A binder to this site on a LysR family transcriptional regulator from Pseudomonadota had to cover nonpolar side chains scattered among lysines, arginines and histidines, whose polar groups are costly to bury without a partner.

Target sequence: MNWEDLRFLLAIRSSGTISGAARELAVDQATVSRRLQALEAALGVRLVDRLPKEARFTKVGADIVERVLEMQSKAFEIERVLKSSRNDKQREIAVSAPPVLARHLLAPHLQDLSKRLGAPKITILSEPHLASLARMEADLALRLTRGTDDGEIVKKVGRMNFAMYAHTSYPKIDHPAEWEFIGYTRRQPDFEHKRWLYKTIANRRVVCEVTDLSNQYEAACSGIGVAGLPRFIGDGDSRLLRLTTEQTMLELGIWLALHPDRRKDVLVRHTMNAIVEVLHLKSLTD

Starting 66-residue minibinder: MDDDDELEEKAERLERLMARFFAKHPDMEEAYLREERIMFGGDDADEEEIIEILIPYFEELERIYR

In silico complex, binder last:
């Protein structure tokens, strides 16, 4: 049995399709199929039934995948031990953050963060899907939900309040019943900001749909309509006026997460503290 | 030496590190106290673990802010 082929089982499990596994592993579909067949031949059993639009595990295949997940977890434990034990003076730190915090909180303060941390290599991950701390995709995660993955240490480090904003020259600014809103696309999940926004919109017009909150901010600055924005962003821009409404207040917690095995890592701790100070500078701490 | 003596030595070392650092950088003490409250606040704080975390933390601060 080739242990490398077990990665293909994991990719099929996470993506649900041969094509999805191929994208995840950065190989063509033929390679995924060949490696899966080789593994099945070596084990003497079928692991996956290839169906239209999906790859379904057999009963034996599902049992084996659970064991392969345990093996992967142990491999990441080894990587965490190695990273924590290194004495290299050039250290690296990767922080996962929602795009809005990456753009408006972390990126503008990177020089200050670098100085506080002794100039490590800093990576900011603001991708659409959440980074896994257990798989070492990031060292820390900054999040807008408590969202518990079993075994993570999670600390509330601040809060972020939202309000409605429009350009000071928005033509309908004084006519709330006629307000036109910048919304999300319907394909996006009903996360808390989206639910709050659409409850506030009610029966009023959505004049455009913008998938990213930072781009909704820029759209509001253009004067096209009303956006629901974090107050530290909207109050900080003289182009925008905060609008008064009865039910527009939303508060999200700001959370830092780390893997327990990194609890005593000095660079990780310094990074958490440096982020807390950036939050303090923006009046986002309690 | 026993466990109580070892912990007491670590606590004294941390106290010296902190006193030395803030004597040189008094402007940083308020920020540190704010950060500590957030990171170590709560009923489940373990004094020994906190000391073990903070010793290398302040050693690195001295290296960064000589």
């Amino acid at each position: 049995m080739n242990w490398e082929d077990l990665r293909f089982l994991l990719a099929i499990r996470s993506s649900g399709t041969i094509s999805g596994a191929a994208r995840e592993l950065a190989v063509d579909q033929a390679t995924v199929s060949r490696r899966l067949q080789a593994l099945e031949a070596a084990l003497g059993v079928r692991l996956v039934d290839r169906l239209p639009k999906e790859a379904r595990f057999t009963k034996v295949g599902a049992d084996i995948v659970e064991r392969v997940l345990e093996m992967q977890s142990k491999a990441f434990e080894i990587e965490r031990v190695l990273k924590s034990s290194r004495n290299d003076k050039q250290r690296e730190i990767a922080v996962s953050a929602p795009p809005v915090l990456a753009r408006h909180l972390l990126a503008p303060h990177l020089q200050d963060l670098s100085k506080r941390l002794g100039a490590p290599k800093i990576t900011i991950l603001s991708e659409p899907h959440l980074a896994s701390l257990a798989r070492m995709e990031a060292d820390l995660a900054l999040r807008l939900t408590r969202g518990t993955d079993d075994g993570e240490i999670v600390k509330k480090v601040g809060r972020m309040n939202f309000a409605m904003y429009a350009h000071t020259s928005y033509p309908k600014i004084d006519h709330p019943a006629e307000w036109e809103f910048i919304g999300y696309t319907r394909r996006q999940p009903d996360f808390e900001h989206k639910r709050w926004l659409y409850k506030t919109i009610a029966n009023r017009r959505v004049v455009c749909e913008v998938t990213d909150l930072s781009n909704q901010y820029e759209a509001a600055c253009s004067g096209i309509g009303v956006a629901g924005l974090p107050r530290f962003i909207g109050d900080g821009d003289s182009r925008l006026l905060r609008l008064t409404t009865e039910q527009t207040m939303l508060e999200l917690g700001i959370w830092l997460a780390l893997h327990p095995d990194r609890r005593k890592d000095v660079l990780v701790r310094h990074t958490m503290n440096a982020i807390v100070e950036v939050l303090h500078l923006k009046s986002l701490t309690d | 030496m026993d466990d109580d003596d070892e912990l007491e030595e670590k606590a004294e070392r941390l106290e010296r590190l902190m006193a030395r650092f803030f004597a040189k950088h008094p402007d940083m003490e308020e920020a540190y106290l704010r950060e500590e409250r957030i990171m170590f606040g709560g009923d489940d704080a373990d004094e020994e673990e906190i000391i073990e975390i903070l010793i290398p933390y302040f050693e690195e601060l001295e290296r960064i802010y000589r």

All structures and binding effects described here were computed, and would require experiments to confirm them. Each candidate was made from, and compared with, the best design so far, called the template. Residues numbered above 66 belong to the target, the others to the binder.

## Candidate 1

Mutating Glu49 to Arg and Glu60 to Gln, both in helix 3, lowered predicted affinity sharply. Glu49 had formed a salt bridge with target Arg263, and Glu60 had rested against Val266 and His270. The candidate could not be placed reliably. Repulsion between the arginines was plausible, but neither mutation was tested alone.

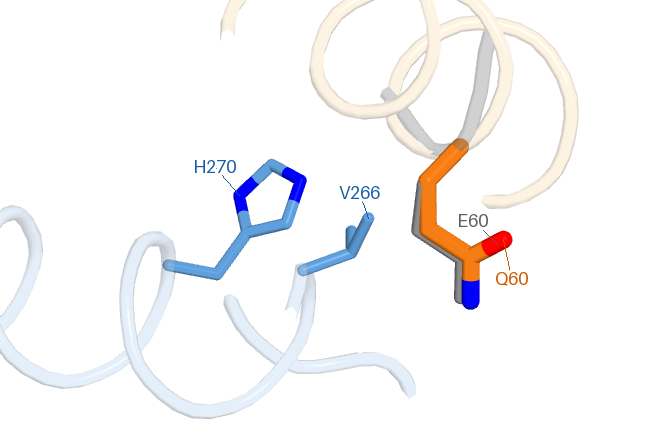
Glu60 to Gln overlaid on the template's pose, with the old side chain gray, the new one orange, and target Val266 and His270 blue. In every panel, a dashed line is a polar contact in that particular model; the text goes by what most predictions agree on, which may be fewer bonds.

## Candidate 2

With Glu35 to Gly in helix 2, the candidate scored level with the template and was set aside. Glycine gave up most of the packing against target Asn273, Val276 and Glu277, but removed a negative charge beside Glu277. Binder Glu36 gained polar contacts while others disappeared, so the effects may have cancelled.

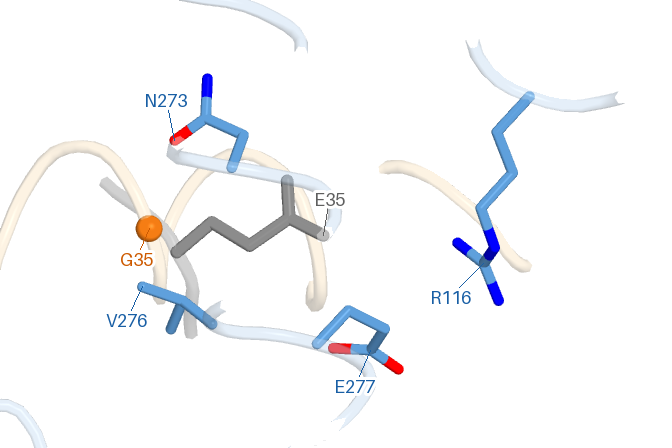
Glu35 to Gly, with target Arg116, Asn273, Val276 and Glu277.

## Candidate 3

Tyr65 to Phe, near the binder's C terminus, left predicted affinity essentially unchanged and was not kept. Tyrosine had only grazed target Lys115 and Arg116, and phenylalanine lay against Arg116 without evident benefit.

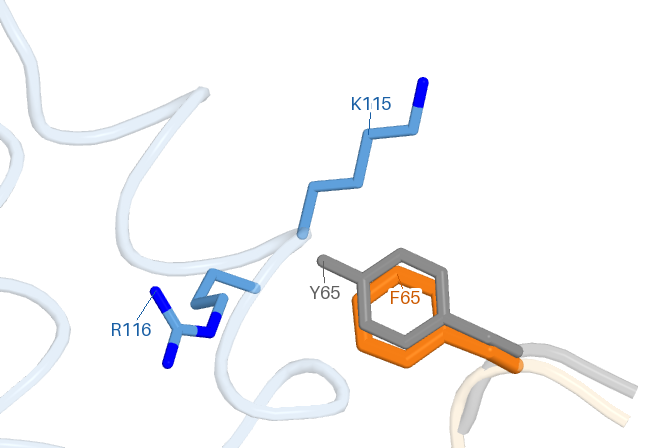
Tyr65 to Phe beside target Lys115 and Arg116.

## Candidate 4

Predicted affinity rose with Phe40 to Glu, in the loop after helix 2, and this candidate became the template. The ring had leaned on target Arg269, whereas glutamate found no lasting partner. However, binder Glu36 gained a salt bridge to Arg269 and a hydrogen bond to Asn273, suggesting that removing the ring freed the arginine to pair with an acid.

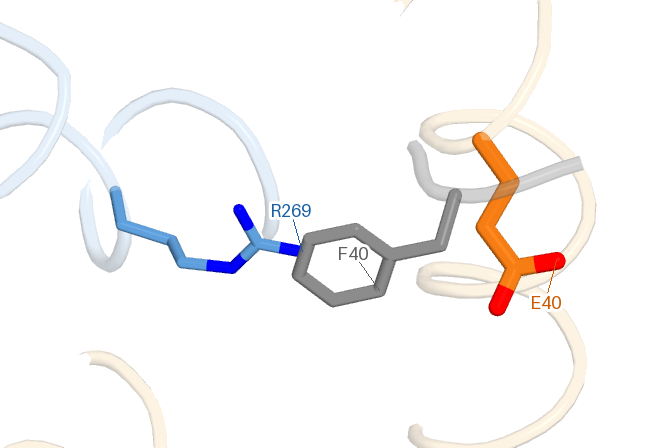
Phe40 to Glu, with target Arg269.

## Candidate 5

Ile38 to Tyr, in helix 2, scored about the same as the template, which was retained. Tyrosine preserved the packing against target Val157, Val276 and Thr285 and added a hydrogen bond to the Asp286 backbone, while binder Tyr65 lost its packing against Arg116.

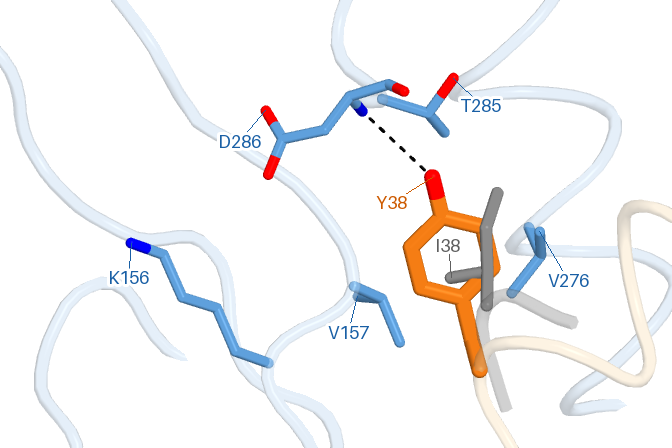
Ile38 to Tyr among target Val157, Val276, Thr285 and Asp286.

## Candidate 6

When Glu15 to Ala in helix 1 accompanied Ile38 to Tyr, predicted affinity fell steeply, and no dependable binding arrangement emerged. Because Tyr38 alone had been tolerated, Ala15 or the combination was implicated. Glu15 had no persistent target contact to explain the loss.

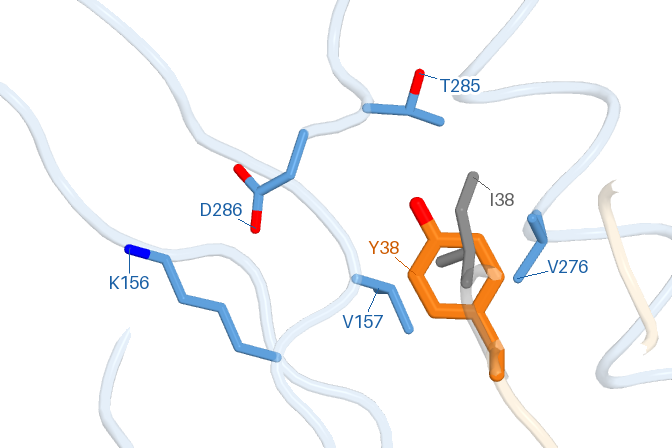
Ile38 to Tyr, with target Lys156, Val157 and Val276.

## Candidate 7

Ile38 to Tyr together with Glu60 to Asp scored above the template, and both mutations were carried forward. Tyr38 again reached the backbone of target Asp286. The shorter acid at position 60 gave up contacts with Arg91 and Val266 but hydrogen-bonded to His270, and binder Tyr57 gained a hydrogen bond to Arg116. Since Tyr38 alone had been neutral, Asp60 probably supplied the gain, independently or with the tyrosine.

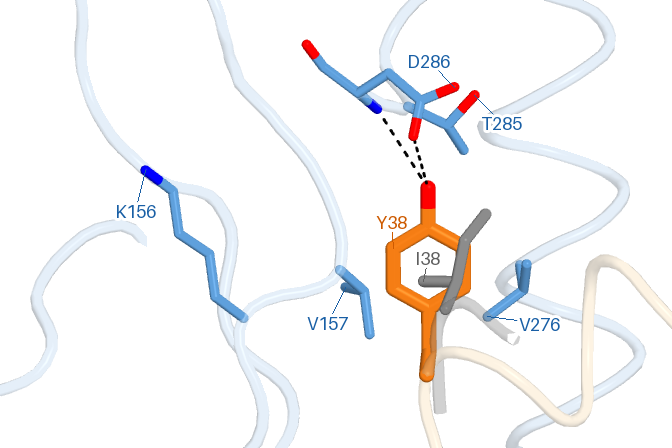
Ile38 to Tyr near target Val157, Val276 and Asp286.

## Candidate 8

Tyr65 to Ser scored far below the template and left the binder's placement uncertain. The tyrosine's faint contacts with target Lys115 and Arg116 hardly accounted for this. As phenylalanine had been tolerated earlier, the ring may have supported the binder's own fold.

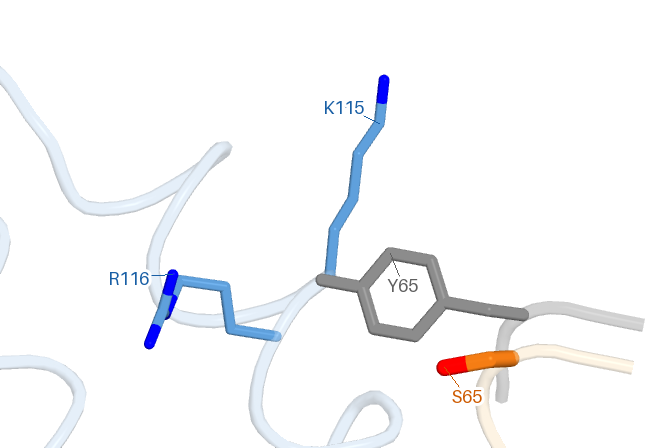
Tyr65 to Ser, with target Lys115 and Arg116.

## Candidate 9

Reverting Tyr38 to Ile while mutating Arg63 to Ile in helix 3 lowered predicted affinity. Ile38 still met target Val157 and Val276 but lost Thr285 and Asp286. Neither residue at position 63 engaged the target steadily, although the hydrogen bond from binder Asp60 to His270 disappeared. Either mutation could have been responsible.

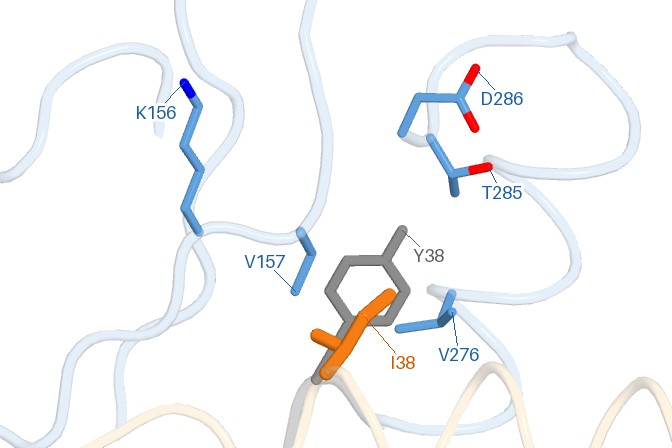
Tyr38 to Ile, with target Val157, Val276, Thr285 and Asp286.

## Candidate 10

A large fall in predicted affinity followed Asp46 to Ser, in the loop before helix 3. Neither side chain held a target contact, so the interface offered no explanation. The aspartate might have stabilized the loop or the start of the helix.

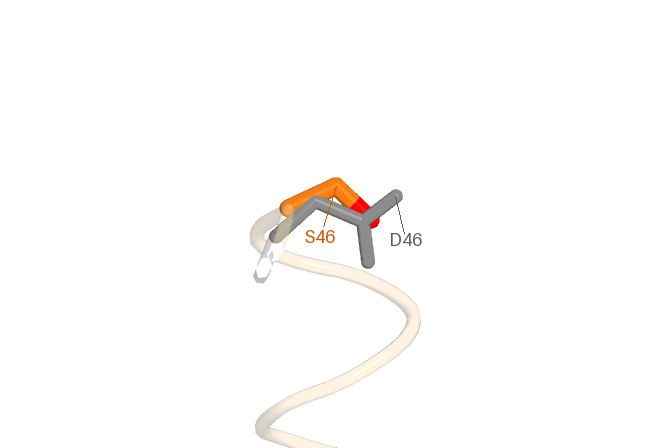
Asp46 to Ser, with no target residue near enough to draw.

## Candidate 11

Combining Glu35 to Gly with the loop mutation Ala45 to Leu raised predicted affinity and gave a new template. Unlike alanine, leucine reached target Arg263 and Lys264, presumably along their hydrocarbon stems. Glycine sacrificed packing and a salt bridge to Arg116 but removed the like charge near Glu277, while binder Glu36 and Glu40 gained backbone hydrogen bonds to Asn273 and Lys155, respectively. Glycine's earlier neutrality hinted that leucine mattered, though that comparison involved a different template.

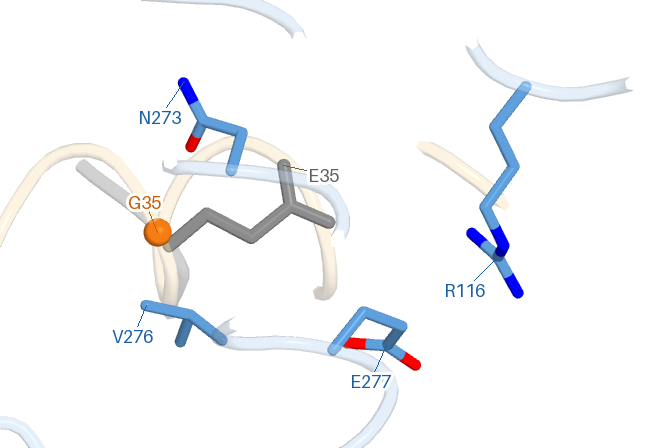
Glu35 to Gly near target Arg116, Asn273, Val276 and Glu277.

## Candidate 12

The candidate carrying Arg34 to Tyr in helix 2 and Tyr57 to Leu in helix 3 scored far below the template. Arg34 had paired with target Glu277 and hydrogen-bonded to His280, while Tyr57 had lain across Val266, Arg269 and His270 and hydrogen-bonded to Asn273. No trustworthy complex was obtained, and the costs of losing the charge and the phenol ring could not be separated.

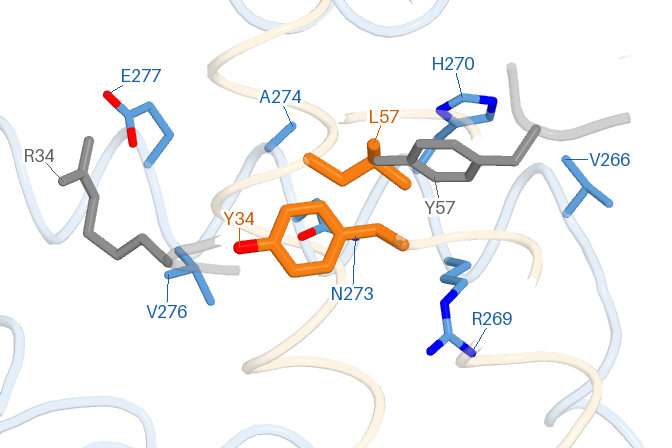
Arg34 to Tyr and Tyr57 to Leu overlaid on the template's pose, with target Val266, Arg269, His270, Asn273 and Glu277.

## Candidate 13

Predicted affinity fell sharply on mutating Tyr38 to Trp. The larger ring reached target Lys155, Leu256 and Met272 but lacked the bond to Asp286. Binder Glu36 also lost its backbone hydrogen bond to Asn273, and Asp60 its hydrogen bond to His270. The added bulk may have disturbed polar contacts across the interface.

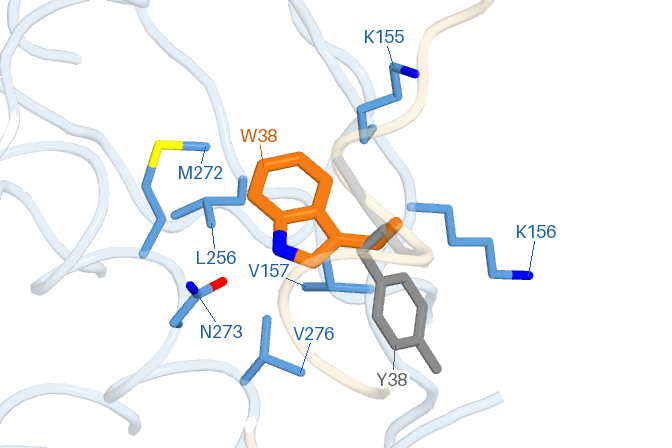
Tyr38 to Trp among target Lys155, Val157, Leu256, Met272 and Val276.

## Candidate 14

Glu40 to Phe, with Ile51 to Val in helix 3, scored below the template. The restored ring returned to target Arg269, and binder Glu36 lost its bonds to Arg269 and Asn273. This mirrored candidate 4 and supported competition for the arginine, although Val51, which made no regular target contact, may have contributed.

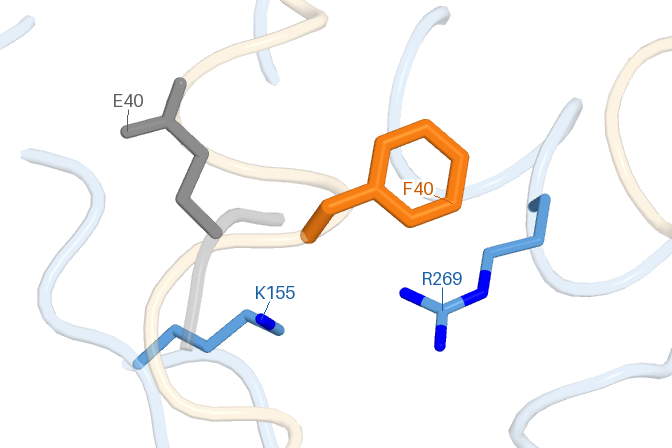
Glu40 to Phe, with target Lys155 and Arg269.

## Candidate 15

Met28 to Lys in helix 2 and Pro56 to Ala in helix 3 together reduced predicted affinity. Position 28 had no stable target partner in either form. Proline had sat against target Val266, which alanine scarcely reached, and binder Tyr57 lost its backbone hydrogen bond to His270. Looser packing was a possible cause, but an effect of Lys28 could not be excluded.

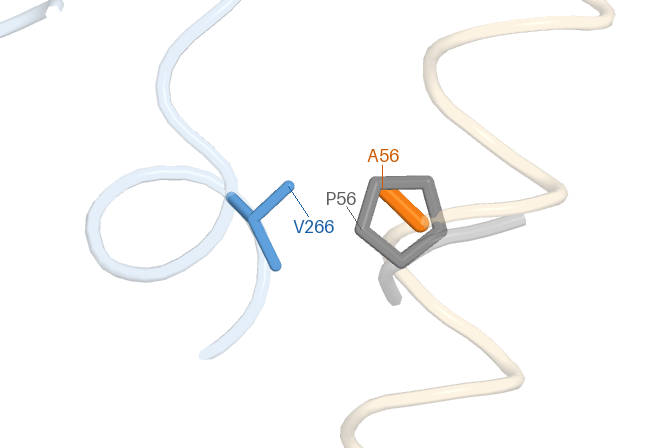
Pro56 to Ala beside target Val266.

## The resulting interface

Candidate 11 was the best design overall and scored far above the start. It carried Glu35 to Gly, Ile38 to Tyr, Phe40 to Glu, Ala45 to Leu and Glu60 to Asp.

Final sequence: MDDDDELEEKAERLERLMARFFAKHPDMEEAYLRGERYMEGGDDLDEEEIIEILIPYFEDLERIYR

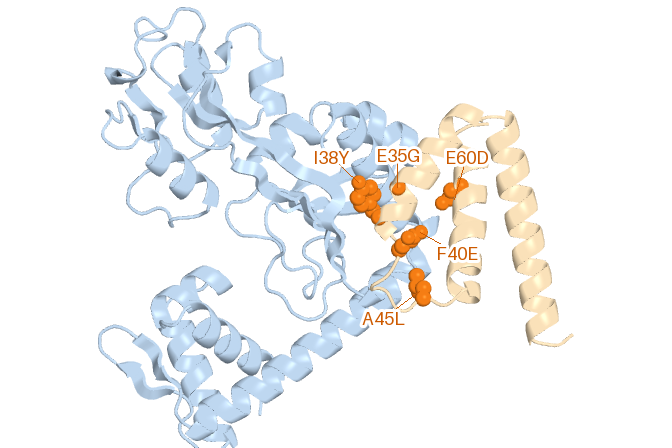
The final complex, with the target pale blue, the binder pale orange and side chains differing from the start as orange spheres.

The predictions favored a binder that paired the target's charges while covering its nonpolar patches. On helix 2, this meant a base at 34 for target Glu277, an acid at 36 for Arg269, tyrosine at 38 against Val157 and Val276, and methionine at 39 against Met272. The loop offered backbone hydrogen bonds to Lys155 and a leucine at 45 for Arg263 and Lys264, adopted together with Gly35. Helix 3 supplied an acid at 49 for Lys264, a short acid at 60 for His270 and, in the final model, Arg91, and packing from Ile53, Pro56, Tyr57, Leu61 and Ile64. The predictions disfavored phenylalanine at 40, tryptophan at 38, the joint replacement of Arg34 and Tyr57, and the joint loss of the acids at 49 and 60. They also favored keeping Asp46, an aromatic ring at 65 and probably Glu15, although these made little or no contact with the target.